Fitting a Helical Minibinder to a Bacterial EIIB Protein

How can a binder cover exposed nonpolar side chains while also satisfying the polar groups between them? That is the problem posed by this site on a bacterial PTS EIIB type-3 domain-containing protein, where methionines, a proline and a tyrosine lie among bare stretches of backbone, a serine, a glutamine and an arginine.

Target sequence: MKTILLVCSAGMSTSLLVTKMEAAAKELGEETKIFALPFSDAPRVLEEVDCILLGPQVRFQKTAIEKLAASRKAGPIPVDVIDMRDYGTMNGKAVLAKALKMLG

Starting minibinder, 90 residues: SNLSPKEFEERLKKYKAQQDAIAEEARKTGDAKELMEKAAKIVKEGRDNEELALELHFHLIDNFFKVFGLKYIDEFLKFFKKLFDEVFDN

Predicted complex (target, then binder):
Amino acid sequence: MKTILLVCSAGMSTSLLVTKMEAAAKELGEETKIFALPFSDAPRVLEEVDCILLGPQVRFQKTAIEKLAASRKAGPIPVDVIDMRDYGTMNGKAVLAKALKMLG
Amino acid sequence: SNLSPKEFEERLKKYKAQQDAIAEEARKTGDAKELMEKAAKIVKEGRDNEELALELHFHLIDNFFKVFGLKYIDEFLKFFKKLFDEVFDN
């Protein structure tokens, strides 16, 4: 199972994006757990996630998240920022594809 | 940068308040097209600062969902794609 954390502002648009990512994962037959948290809560789940995607609105926090991901006890995990177009247009399929590529 | 952190927050707060007022009017009238058109002008007014325009774009999305839920989702997503292209040159 692939666990994907989105770090972004809480809101209905984030919930819609997660829902679209889940639908894309189901269509591909990928077993995933996808959820969103604000930046301040990310450390709490760090050992339980396989990659982190940042919403474009919090892209300036990328360095701080990368430091947390690198300090992870189970080893580092990939971190990247969601493409502004994919987020702004709610393209859950593209965002999921990016996460899967990060997981290799 | 073009804006200090204080100037950014003041502009963001003012523009979000304008978008919120537009959304409240749309809640009373049921006019989804008017919400999209009027609030999109606010996003365009912020385009001199890419971060500001992006915040206002997402705030518009959130306000639309608060007022209309999923009622007009397909038309709304087409509109947001066009708005994104117009404002961010993508």

The binder faces the site with its third and fourth helices. Each mutant makes one substitution in the running best and is compared with it. All structures and outcomes here come from comparing computer predictions, and none is measured.

Q: What does L54F do in the binder's third helix?

A: Predicted binding is about the same, so the starting design remains the running best. Leu54 rests against the target's Met84. The model cannot place the mutant reliably, so there are no trustworthy contacts for the larger ring.

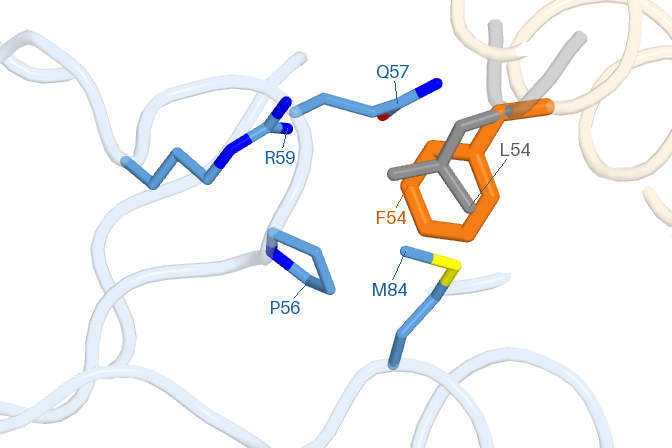
L54F near the target's Pro56, Gln57, Arg59 and Met84, with the old side chain gray, the new one orange and target residues blue. Only one of the repeated predictions is pictured each time, with dashes for its possible hydrogen bonds; only those that persist from model to model count as bonds in the text.

Q: What about N90A, at the binder's C-terminal end?

A: The mutant is no more or less likely to bind, by the model, and is set aside. Neither asparagine nor alanine keeps a lasting contact with the target from this loop position.

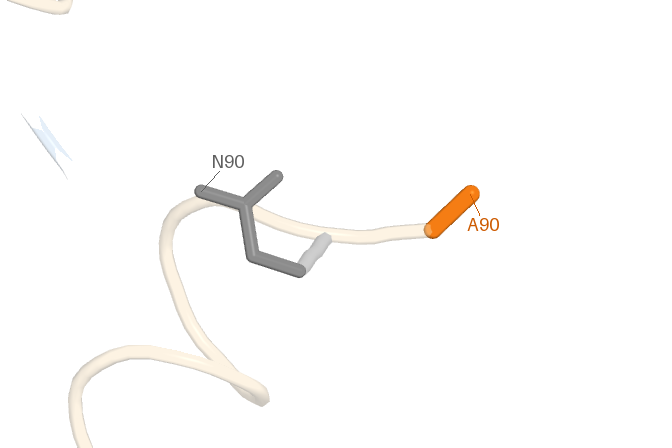
N90A, with the old binder laid onto the new pose and no target residue near enough to draw.

Q: How does F58D, an acid in place of a ring in helix 3, fare?

A: It is predicted to bind about as well, and is not kept. Phe58 lies against the target's Pro56, Gln57, Tyr87 and Gly88. Aspartate packs only against Tyr87 but hydrogen bonds to it and to Gln57, while the binder's Glu50 and Phe88 reach the target's Met84. These gains may offset the lost ring.

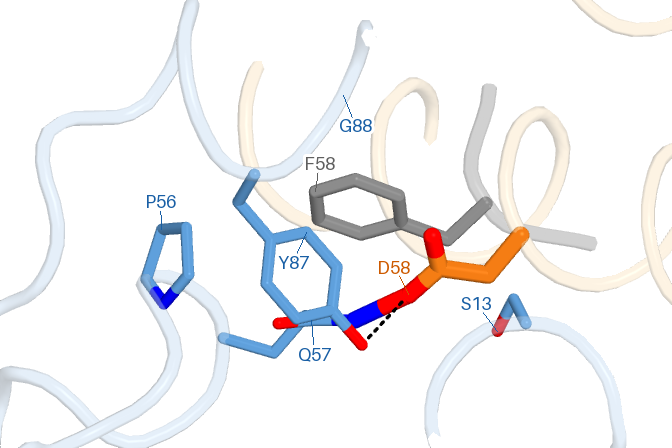
F58D with the target's Ser13, Pro56, Gln57, Tyr87 and Gly88.

Q: What follows from I73L in helix 4?

A: Expected binding is unchanged, and Ile73 stays. Both isomers only graze the target's Leu16. The binder's Glu51 loses touch with the target's Phe60, at no evident cost.

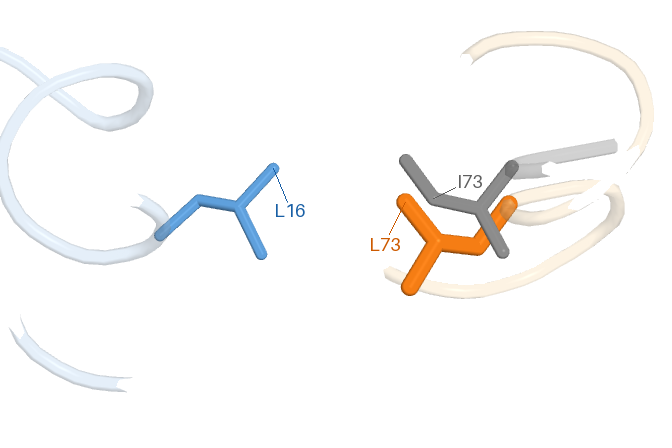
I73L beside the target's Leu16.

Q: What does F58I do?

A: This mutant is expected to be a stronger binder and becomes the running best. Of the ring's four target partners, isoleucine keeps only Tyr87. The binder's Glu50 gains the target's Met84, while binder Glu55 leaves target Gln57. The contacts alone do not explain the gain, though a compact nonpolar side chain may let the helix settle more comfortably.

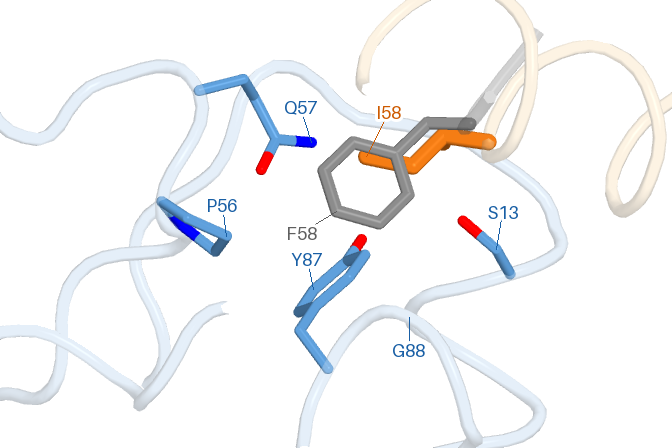
F58I with the target's Ser13, Pro56, Gln57, Tyr87 and Gly88.

Q: How does E50L, earlier in helix 3, compare?

A: Predicted binding holds level, and Glu50 is retained. Glutamate touches the target's Met84, which might seem a natural partner for leucine, yet leucine finds no consistent contact. The binder's Ile58 picks up the target's Gln57, with no net benefit.

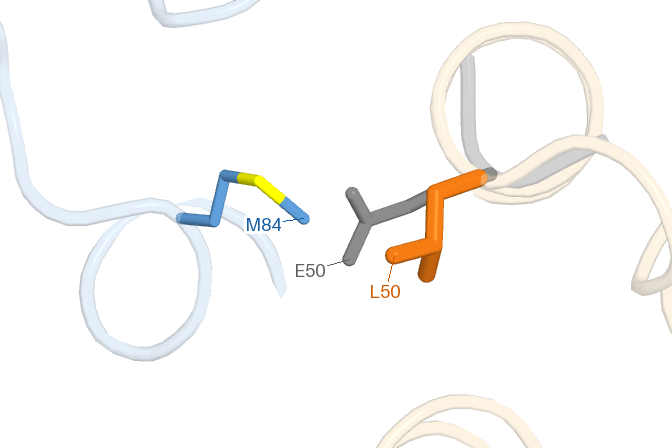
E50L beside the target's Met84.

Q: What does L54F do now that the binder carries Ile58?

A: It is predicted to bind far better and is carried forward. Leu54 here touches the target's Pro56 and Met84, and phenylalanine extends that coverage to Gln57 and Tyr87. The same substitution is neutral alongside Phe58, so its value depends on this neighbour, one helical turn away. Two rings plausibly compete for one patch, whereas a ring and an isoleucine can share it.

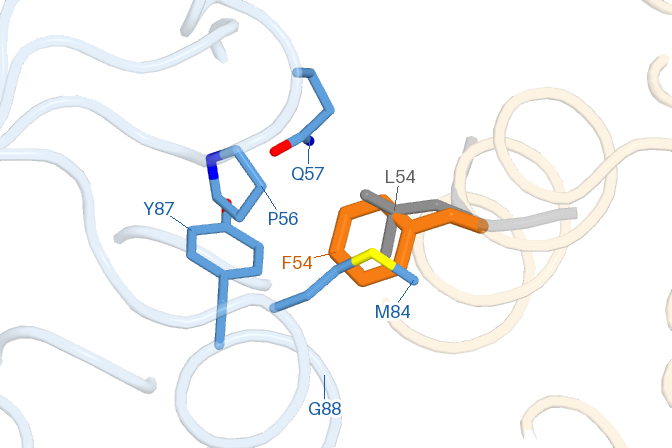
L54F with the target's Pro56, Gln57, Met84, Tyr87 and Gly88.

Q: What happens with I58Y?

A: The mutant is much less likely to bind, by the model, so Ile58 stays. Isoleucine touches only the target's Tyr87, while tyrosine also spreads over Pro56, Gln57 and Met84. However, the binder's Phe54 loses Tyr87, its Glu50 loses Met84, and its Asp62 loses a hydrogen bond to the backbone of target Met12. This fits the idea of competing rings: a side chain can gain contacts at its neighbours' expense.

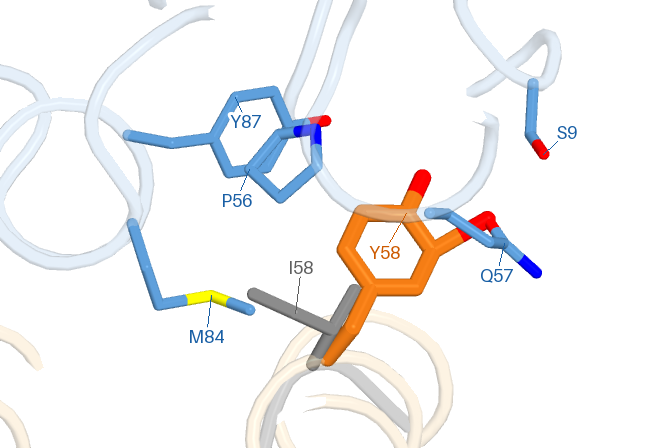
I58Y, with the old binder laid onto the new pose, near the target's Ser9, Pro56, Gln57, Met84 and Tyr87.

Q: How does F65T, late in helix 3, fare?

A: It is predicted to bind better and joins the running best. Phe65 lies against the target's Met12 and Leu16. Threonine keeps only Met12, but the binder's Ile61 now reaches the target's Met90. Less bulk here may allow a closer fit nearby.

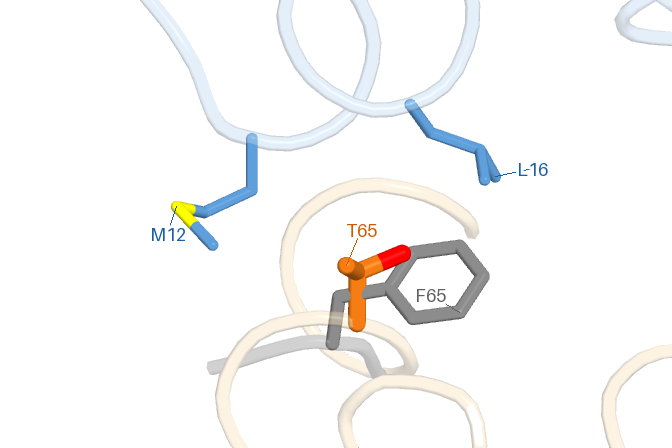
F65T beside the target's Met12 and Leu16.

Q: What is the effect of F84D in helix 4?

A: This is expected to be a far weaker binder, and it is dropped. The binder's Phe84 covers the target's Met84, Arg85, Gly88 and Thr89, whereas aspartate holds only Arg85, with which it forms a salt bridge. The binder shifts, taking its Phe54 off target Gln57 and Tyr87 and its Glu50 off target Met84. Binder Glu55 now pairs with target Arg59, and binder Phe80 meets Gly88 and Thr89, but these gains apparently cannot replace broad nonpolar packing.

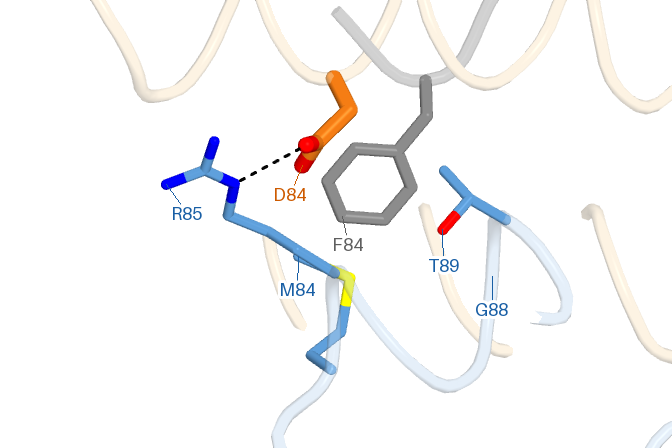
F84D with the target's Met84, Arg85, Gly88 and Thr89.

Q: And F84Y at the same position?

A: Predicted binding is much the same, so Phe84 remains. Tyrosine covers the same four target residues and adds a hydrogen bond to the backbone of Arg85. That bond may only repay the cost of taking the hydroxyl out of water.

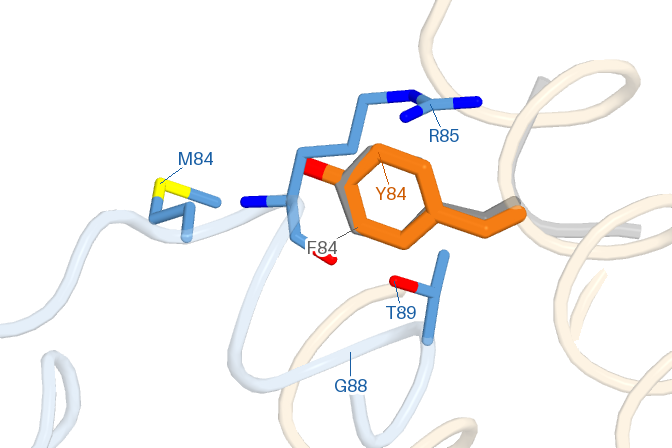
F84Y with the target's Met84, Arg85, Gly88 and Thr89.

Q: What does F54M do in helix 3?

A: The mutant is predicted to bind far worse, and Phe54 is kept. The ring spans the target's Pro56, Gln57, Met84 and Tyr87, while methionine reaches only Met84. Binder Glu55 also loses Gln57, and binder Asp62 loses its bond to the backbone of target Met12. Being nonpolar seems insufficient here, and a broad, rigid face probably helps seat the helix.

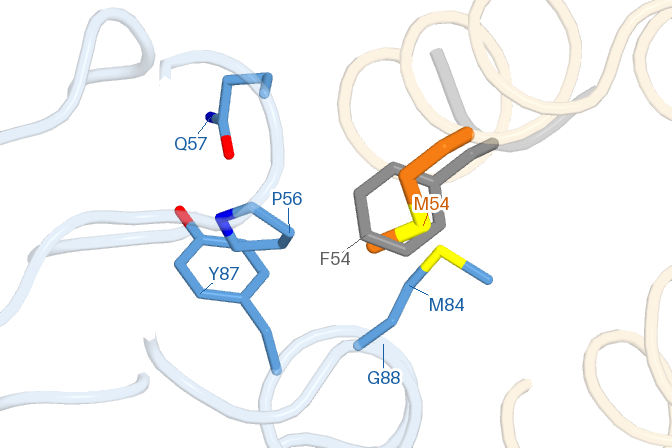
F54M with the target's Pro56, Gln57, Met84, Tyr87 and Gly88.

Q: How does F80L in helix 4 compare?

A: By the model, it is more likely to bind, and it becomes the running best. Phe80 merely brushes the target's Gly88, whereas leucine settles against Thr89. The smaller, branched side chain may match this surface better than a flat ring.

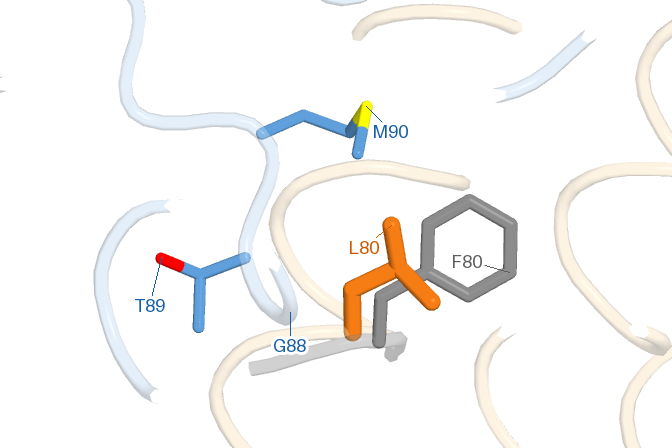
F80L near the target's Gly88, Thr89 and Met90.

Q: What comes of D89E, at the end of helix 4?

A: No real change in binding is predicted, and Asp89 stays. Either acid forms a salt bridge with the target's Arg85, whose flexible side chain can presumably accommodate both lengths.

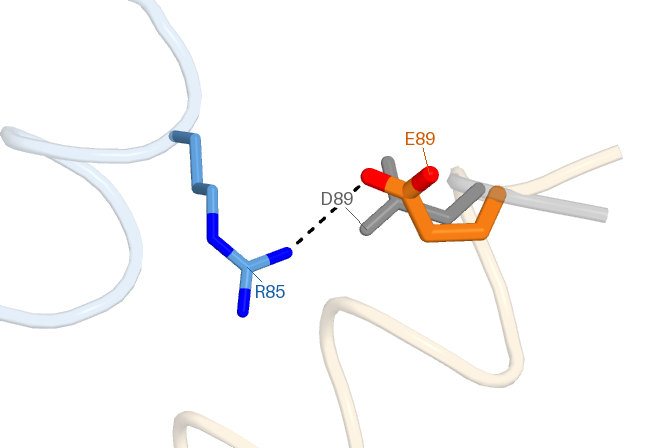
D89E beside the target's Arg85.

Q: What about F84W?

A: It is expected to be an equally good binder and is not adopted. Like phenylalanine, tryptophan covers the target's Met84, Arg85, Gly88 and Thr89. Binder Leu80 gains target Met90 as binder Glu50 loses target Met84. With three aromatic residues faring alike, the ring face seems to matter more than its exact size.

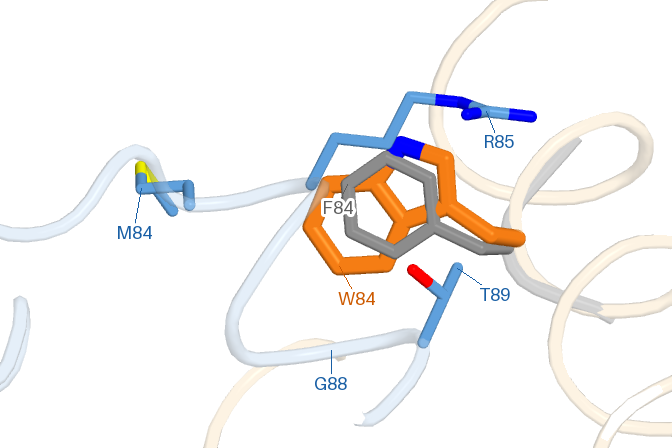
F84W with the target's Met84, Arg85, Gly88 and Thr89.

Q: What does D62N, which removes a charge from helix 3, do?

A: The mutant is about as likely to bind, by the model, and Asp62 remains. Both side chains hydrogen bond to the backbone of the target's Met12 and Ser13 and to the Ser13 side chain. This suggests that the bonds count for more than the charge.

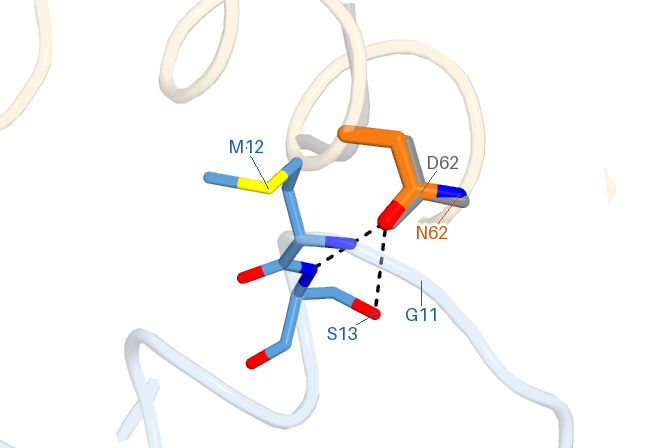
D62N near the target's Gly11, Met12 and Ser13.

Q: How does R47K in helix 2 fare?

A: Predicted binding stays level, so Arg47 is retained. The substitution preserves the positive charge, and neither residue engages the target consistently.

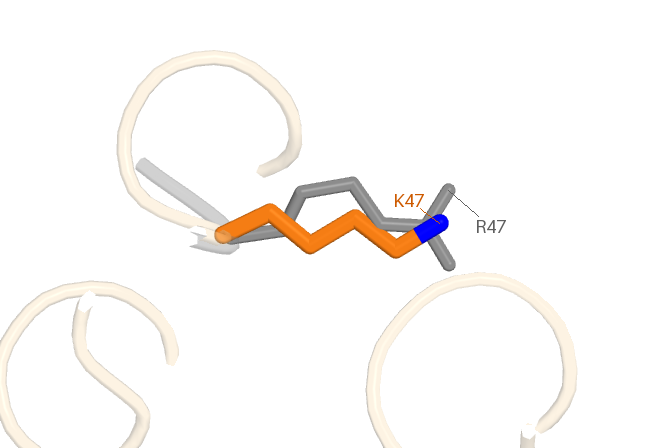
R47K, with no target residue close enough to draw.

Q: What is the effect of K66A in helix 3?

A: It is predicted to bind about equally and is not carried forward. Lysine and alanine both just skim the target's Met12, so the long charged side chain appears to add little.

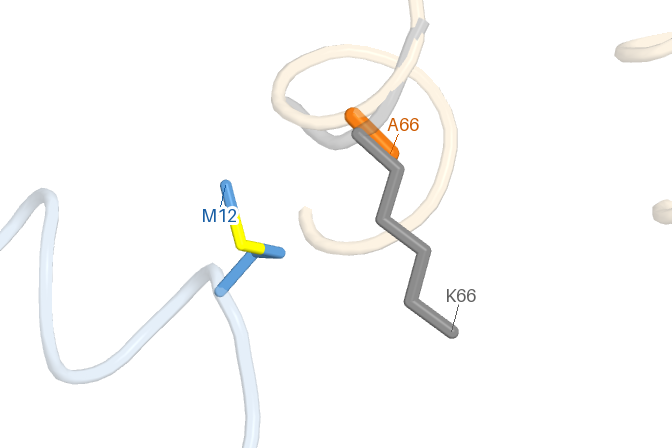
K66A beside the target's Met12.

The best design overall is L54F/F58I/F65T/F80L. It is predicted to bind far better than the starting design, and its interface is modelled with confidence.

Final sequence: SNLSPKEFEERLKKYKAQQDAIAEEARKTGDAKELMEKAAKIVKEGRDNEELAFELHIHLIDNFTKVFGLKYIDEFLKFLKKLFDEVFDN

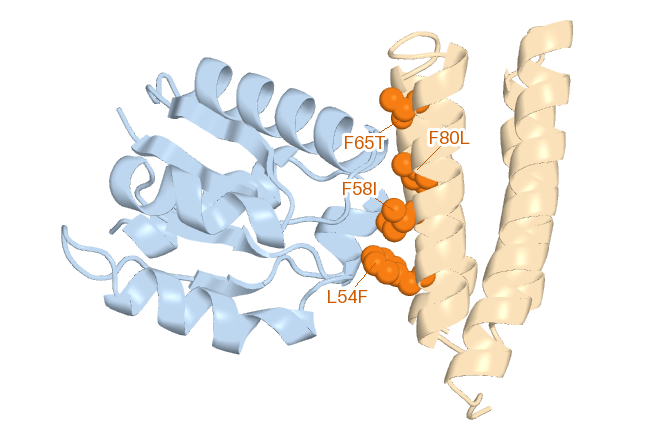
The whole final complex, with the target pale blue, the binder pale orange and side chains that differ from the start as orange spheres.

The predictions favor two aromatic anchors on the binder. Phenylalanine at 54 covers the target's Pro56, Gln57 and Met84, and pays off when compact isoleucine sits beside it at 58, against target Gln57 and Tyr87. At binder position 84, phenylalanine, tyrosine or tryptophan can cover the target's Met84, Arg85, Gly88 and Thr89. Elsewhere, smaller residues are preferred to phenylalanine: threonine at 65 against target Met12, and leucine at 80 against target Thr89.

Polar groups complete the modelled interface. Aspartate or asparagine at binder position 62 bonds to the target's Met12 and Ser13, and either acid at 89 pairs with target Arg85. The binder's His57 bonds to the backbone of target Gly88, its Asp85 also pairs with Arg85, and its Ile61 and Leu77 meet target Met90, although no mutant tests these four positions.

The predictions argue against a second ring at binder position 58, a flexible chain in place of the ring at 54, and trading the ring at 84 for a salt bridge. They favor well-placed rings with neighbours small enough to leave them room.